# A minibinder against a protein adenylyltransferase

An isoleucine on one of the target's helices was the landmark of this site, with side chains from two binder helices gathered around it. The target was a protein adenylyltransferase from the Terrabacteria group, possibly a single domain of it, and the binder was a 75-residue minibinder. Every structure here was a computer model, and every binding outcome was predicted from those models rather than measured.

Target sequence: MTDPKPWAFELEAYIREGEPGQAKKSRDWSCAIGLQAVDGLTPSKYLLATAREHIEGGLTIEQVQKRIAAYYDRRNERTHWELENEEADVVSSRIAMILGEGSFTFSPAEWKSIHGRLFKGLVKGAGAYRKGNMTKKEWVLKGDTVRYASWHTIPETVEYDFDQERRFSYRGLTKREVTHHVASFVSGIWQIHPFCEGNTRATAVFIIKYLNSMGIEVGNEPFAANSWYFRNALVRANYTNIDKGVYETSRYLEQFFENALLGECHELRNRYLHIDWADSERLVDEPEDATPQVAPQVAPQVGQLLAILGEEEVSLREITDRLGLSDRKNIMQNYVNPALEAGLVERTVPDKPNSRLQKYRKKHL

Starting binder: MFDFFFDDLFEFADDDEKEVLKEMEKDFKAVEKKIKGLNKKDRDKKFKEYMEILKKQYRFHHKLFERLFEEFKKF

That isoleucine was the target's I242, surrounded by the binder's A30, V31 and K34 from helix 2 and Y50 and L54 from helix 3. Elsewhere, the binder's E23 paired with the target's R147, and R59 and F60 reached the target from the loop after helix 3. Each variant was built from, and compared with, the best design up to that point, called the incumbent. All mutations were in the binder.

## 1. Y58H and F60L

Binding-wise, the Y58H/F60L variant was predicted to be impaired. At the end of helix 3, Y58 had rested against the target's R147, which histidine only grazed. F60 had lain against the target's Y148, A149, T157, Q191 and I192; leucine kept that patch except for T157. The binder's D16 also traded its hydrogen bonds to the target's N133 and S150 for one to H152. Both smaller side chains may have covered the surface less well. The starting design remained the incumbent.

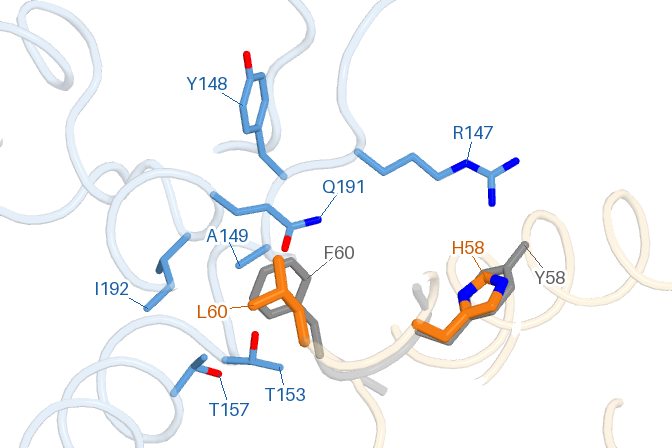
F60L and Y58H are shown near the target's R147, Y148 and T157, with old side chains in gray, new ones in orange and target residues in blue. In every panel, a dashed line is a polar contact in that particular model; some don't hold up in repeat predictions, and the text doesn't count them.

## 2. Y50I, Y58F and F60H

The computed binding verdict for Y50I, Y58F and F60H was much worse. Isoleucine at 50 still touched the target's I242 and Y247 but lacked the hydroxyl that had hydrogen-bonded to Y247. F58 scarcely reached R147, and the more polar H60 kept only T157 from phenylalanine's patch. Contact thinned in several places, so no single mutation could be blamed. None was kept.

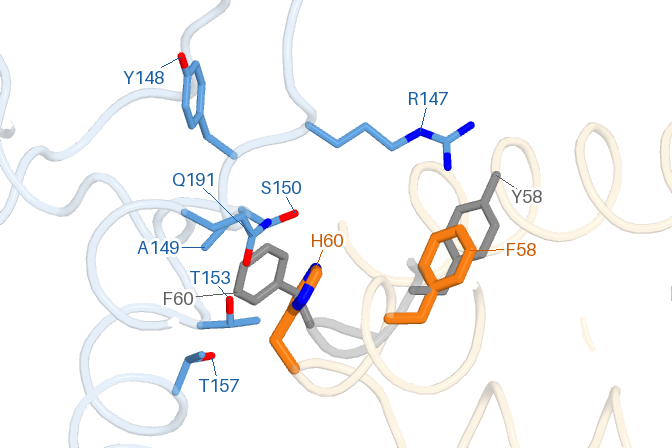
F60H and Y58F are shown beside the target's R147, A149 and T157.

## 3. E23D and L54Y

Together, E23D and L54Y tended to worsen predicted binding. The shorter acid at 23 preserved the salt bridge to the target's R147. Tyrosine at 54 kept leucine's contact with I242, added T240 and hydrogen-bonded to the I242 backbone. However, the binder's V31 lost I242, and Y50 lost its hydrogen bond to Y247. The bulky ring may have crowded its neighbors despite making new contacts of its own. The incumbent stood.

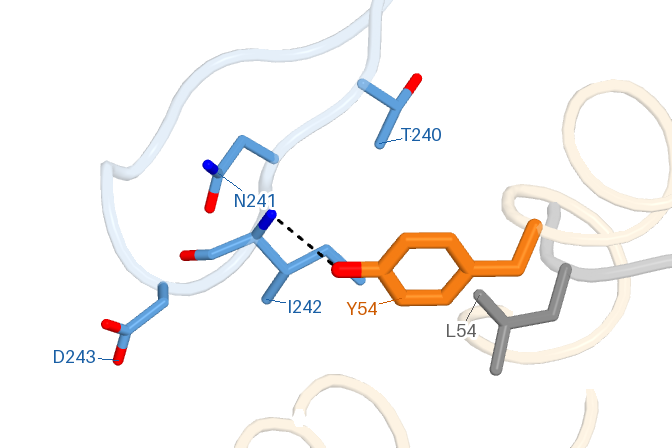
L54Y is shown next to the target's T240 and I242.

## 4. V20L, Q57E and F60T

Binding was modelled for V20L, Q57E and F60T, which hurt it badly. Position 20 in helix 2 went from brushing the target's S150 to having no lasting contact. Q57 had skimmed R147 and T240, whereas glutamate formed a salt bridge with R147. Threonine at 60 retained only A149 from the old patch, adding a backbone hydrogen bond to T153. The new charge pair seemingly could not offset the losses, which included the bond between the binder's D16 and S150. The variant was dropped.

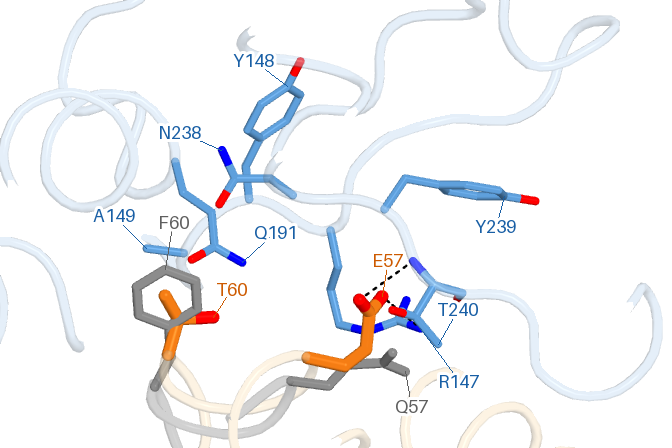
F60T and Q57E are shown with the target's R147, A149 and Q191.

## 5. E23D and I53H

Following E23D and I53H, the binder was expected to hold the target more tightly. D23 again kept the salt bridge to R147. In helix 3, I53 had leaned on the target's T240 and Y247; histidine lay against Y247 and E248 and hydrogen-bonded to E248. A ring that can also donate a hydrogen bond plausibly suited this aromatic and acidic pair, although neither mutation was tested alone. The gain came despite losing Y50's hydrogen bond to Y247. This variant became the incumbent.

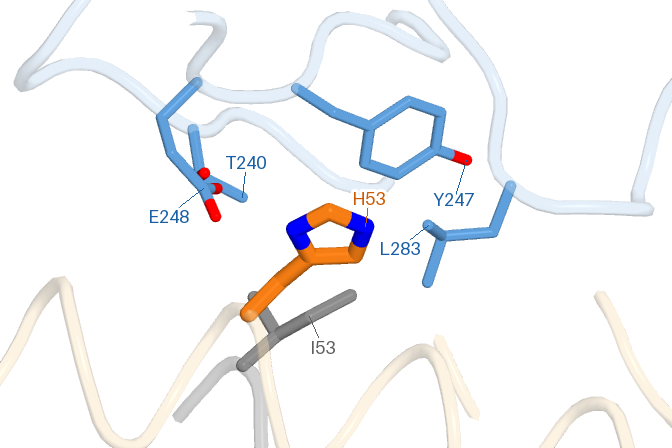
I53H is shown beside the target's T240, Y247 and E248.

## 6. D16P, A30E and V31Y

Relative to the incumbent, D16P, A30E and V31Y made the predicted interaction far weaker. The variant could not be placed reliably on the target, so its contacts were unknown. D16 had hydrogen-bonded to the target's N133, which a proline side chain cannot do. A30 had touched I242 and D243, and V31 had touched I242. Glutamate might have been repelled by D243, and tyrosine might have been too large. All were discarded.

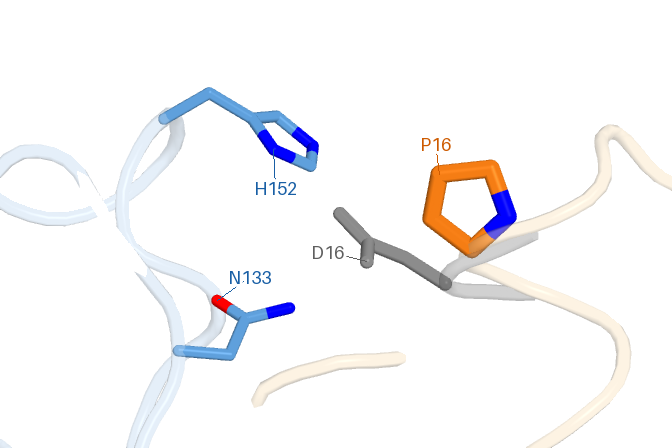
D16P is shown near the target's N133 and H152, with the variant laid onto the earlier design's pose.

## 7. V20A and E25V

For V20A and E25V, predicted binding was essentially unchanged. Both sat in helix 2, where position 20 only brushed the target's R147 before and after, and position 25 had no persistent partner. The binder's R59 gained contact with the target's G188, without evident benefit. The incumbent was retained.

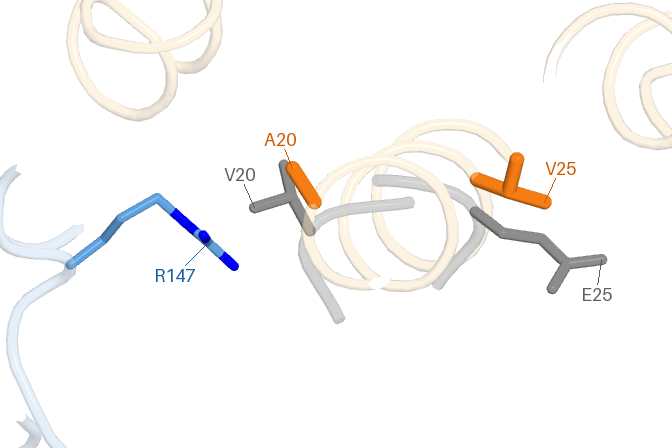
V20A and E25V are shown with the target's R147.

## 8. E49L and L54E

The modelled verdict on E49L and L54E was that binding worsened. Position 49 in helix 3 stayed clear of the target, and E54 still touched I242 as leucine had. The contacts alone did not explain the decline, but a carboxylate against a hydrophobic side chain gives up water without gaining a polar partner, a plausible cost. Neither mutation was carried forward.

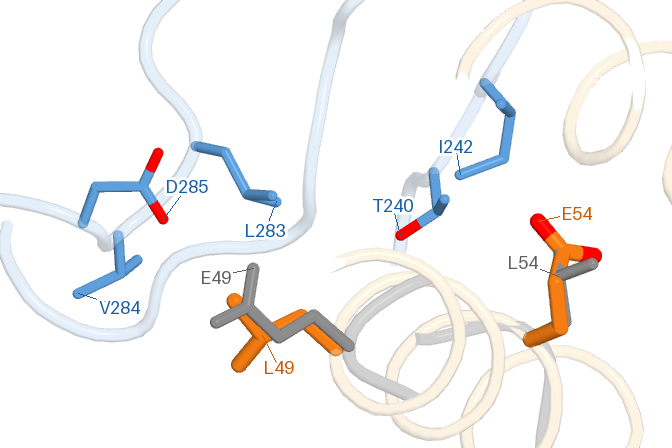
L54E and E49L are shown near the target's T240 and I242.

## 9. D23Q, V31M and H53K

The combination of D23Q, V31M and H53K tended to weaken computed binding. Neutral Q23 still touched the target's R147 but gave up the salt bridge. M31 kept valine's contact with I242. K53 looked well connected, touching T240, Y247 and E248, and replacing histidine's hydrogen bond with a salt bridge to E248 and a bond to its backbone. The lost pairing with R147 may have outweighed these additions. The incumbent stayed.

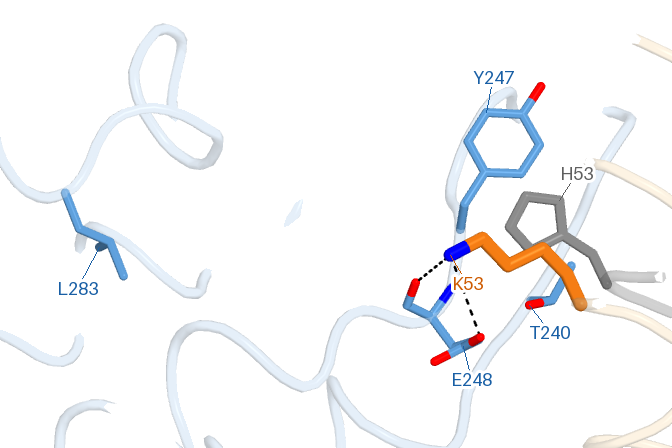
H53K is shown beside the target's T240, Y247 and E248.

## 10. D27M and Y58W

When D27M and Y58W were evaluated, they hurt predicted binding. In helix 2, D27 had hardly reached the target's I242, while methionine settled against N241 and I242. Tryptophan at 58 largely lost tyrosine's contact with R147, as histidine and phenylalanine had. This suggested that tyrosine fitted that arginine particularly well, though 58 was never changed alone. The pair was set aside.

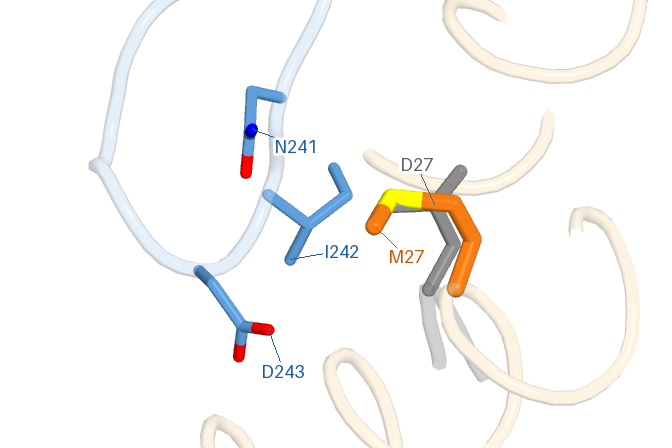
D27M is shown next to the target's N241, I242 and D243.

## 11. K56R and R59L

After K56R and R59L, the binder was expected to bind much less tightly. Arginine at 56 preserved lysine's salt bridge to the target's E248 and added a hydrogen bond to the A237 backbone. R59 had formed a salt bridge with D161 and hydrogen bonds to Q191 and the G188 backbone; leucine made no stable contact at all. Losing that polar network was the likeliest cause. The incumbent was unchanged.

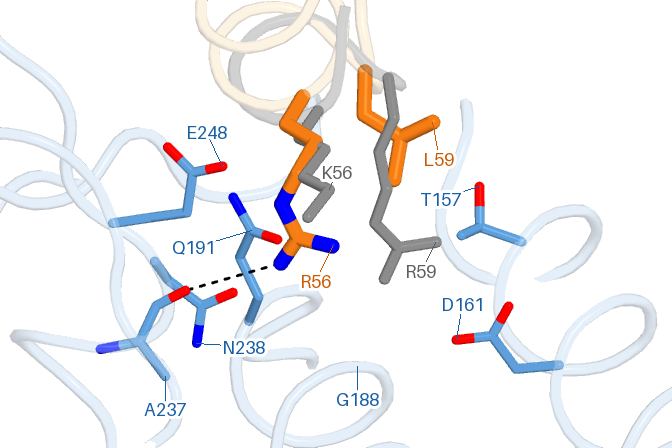
K56R and R59L are shown with the target's D161, G188, Q191 and E248.

## 12. E11K, D27Q and Q57K

Compared with the incumbent, E11K, D27Q and Q57K made the modelled interaction stronger. Position 11 in helix 1 remained away from the target. Unlike the aspartate it replaced, Q27 lay against the target's N241 and I242, and it hydrogen-bonded to the I242 backbone, which methionine's side chain could not do. K57 kept the contact and backbone hydrogen bond that Q57 made with T240 in the incumbent. The binder's E19 also gained a salt bridge to R147. Glutamine's reach and neutral amide offered an attractive explanation, but the credit could not be divided. All three mutations entered the new incumbent.

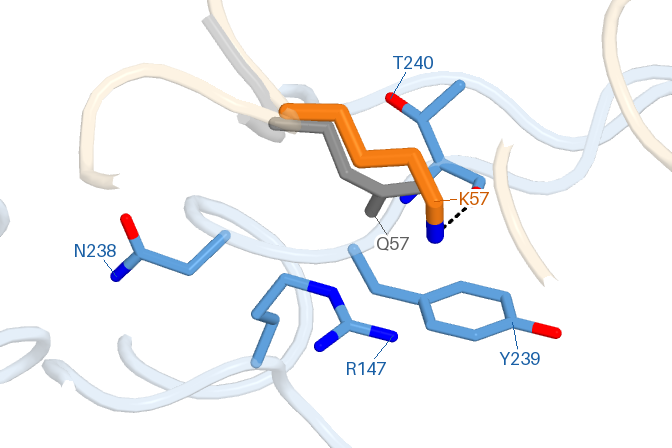
Q57K is shown near the target's R147 and T240.

## 13. E19D and F60N

In binding terms, the E19D/F60N variant was predicted to be about unchanged. The shorter D19 in helix 2 lost the salt bridge to the target's R147. N60 touched A149 and T157 and hydrogen-bonded to T157, but gave up Y148, Q191 and I192. The backbone of the binder's K57 gained a hydrogen bond to Q191. These polar gains may have compensated, showing that phenylalanine was not indispensable in every setting. The incumbent was kept.

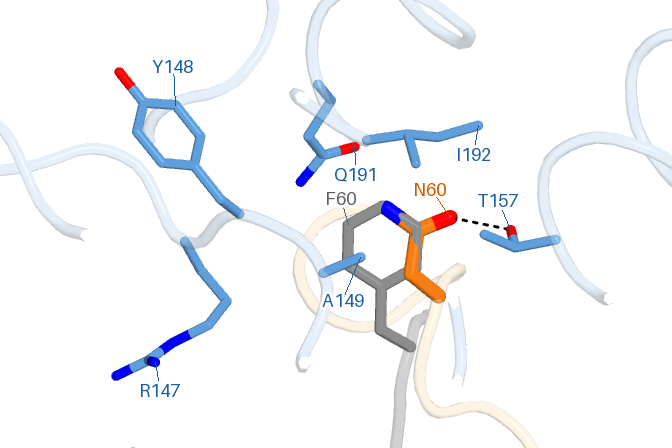
F60N is shown among the target's Y148, A149, T157 and Q191.

## 14. V20A, E25V and F60N

For V20A, E25V and F60N, the computed verdict was a large loss of binding. Positions 20 and 25 still had little or no target contact. This time N60 touched only A149, without the bond to T157, and the binder's E19 lost its salt bridge to R147. Each mutation had appeared in a neutral variant, yet they did not combine harmlessly. Asparagine's fit was perhaps fragile, though the contacts did not show why it changed. The variant was rejected.

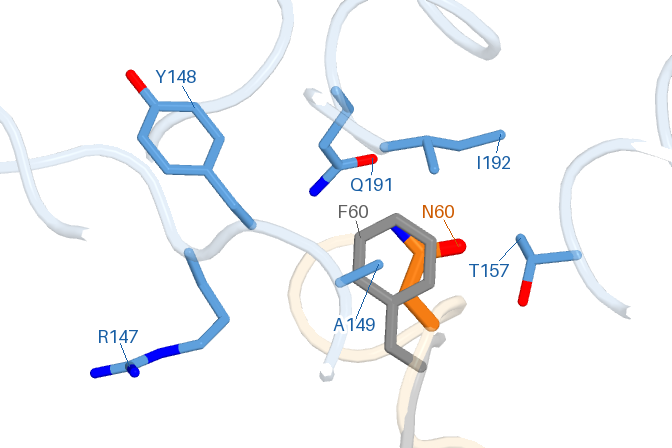
F60N is shown in this variant with the target's A149, T157 and I192.

## 15. D23P, K57P and F60S

D23P, K57P and F60S together tended to worsen predicted binding. P23 lost the salt bridge to the target's R147, as did the binder's unmutated E19. P57 touched R147 but no longer held T240, and S60 reached only A149. Proline lacks the backbone amide hydrogen that helices rely on, so helices 2 and 3 may also have been strained. The incumbent remained.

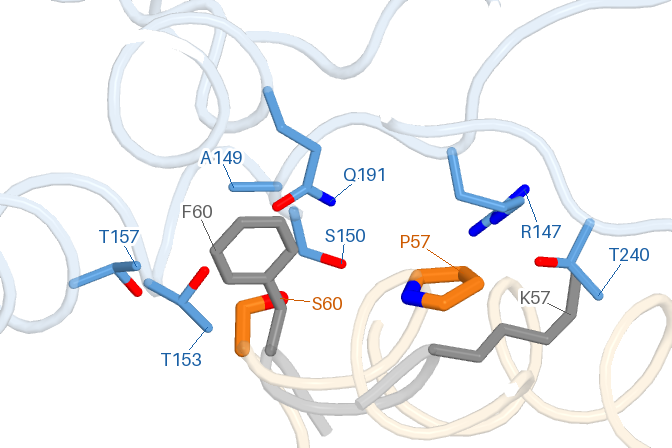
F60S and K57P are shown near the target's R147, A149 and T240.

## 16. V31P, K34L and F60A

Binding was computed for V31P, K34L and F60A, which hurt it severely. No trustworthy bound arrangement emerged. V31 and K34 had both touched the target's I242, and F60 had covered the patch from Y148 to I192. A proline within helix 2 and the removal of the ring could have undermined both regions at once. None was kept.

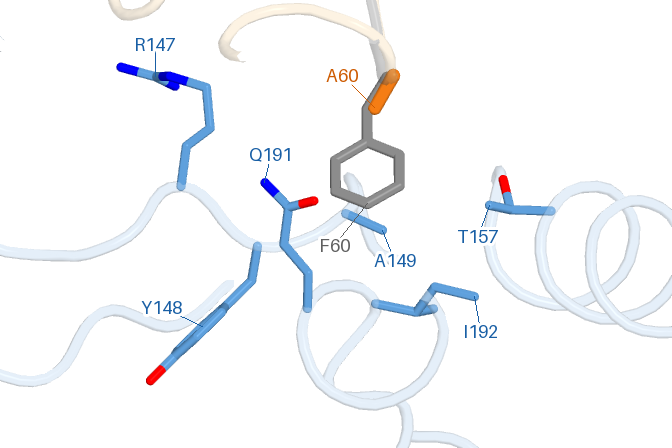
F60A is shown near the target's Y148, T157 and I192, with the variant laid onto the earlier design's pose.

## The final design

Variant 12 was the best overall, carrying E11K, E23D, D27Q, I53H and Q57K. It was predicted to bind better than the starting design, with a confidently modelled interface.

Final binder: MFDFFFDDLFKFADDDEKEVLKDMEKQFKAVEKKIKGLNKKDRDKKFKEYMEHLKKKYRFHHKLFERLFEEFKKF

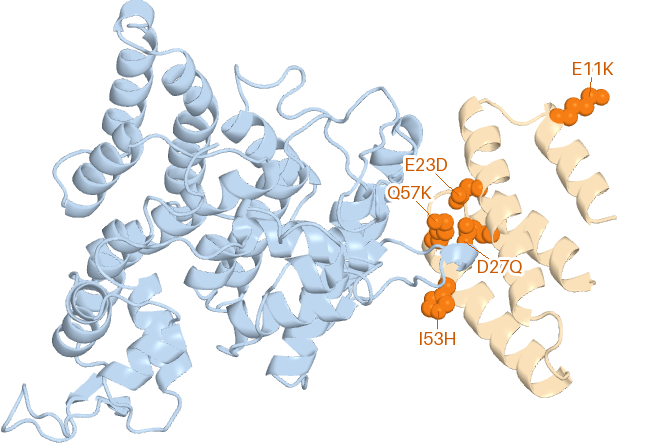
The whole final complex is shown with the target in pale blue, the binder in pale orange and the side chains that differ from the start as orange spheres.

## What the target wanted

Around the target's I242, the predictions favored compact hydrophobic side chains at binder positions 30, 31 and 54, flanked by K34 and Y50, with glutamine at 27 reaching the backbone. At the target's R147, they favored acids at 19 and 23 and tyrosine at 58. Along helix 3, they favored histidine at 53 and a basic residue at 56 facing E248, with a hydrogen bond from 57 to T240.

In the binder's loop, the predictions favored arginine at 59 for the target's D161, G188 and Q191. Phenylalanine was the most dependable choice at 60, where asparagine was tolerated in only one of its two settings.

They disfavored variants that put prolines in the interface helices, placed acids or bulky rings at 30, 31 or 54, removed the charge at 23 or 59, or left position 60 with little to hold. Because mutations always came in groups, these preferences were inferences, and additional contacts alone did not guarantee better predicted binding.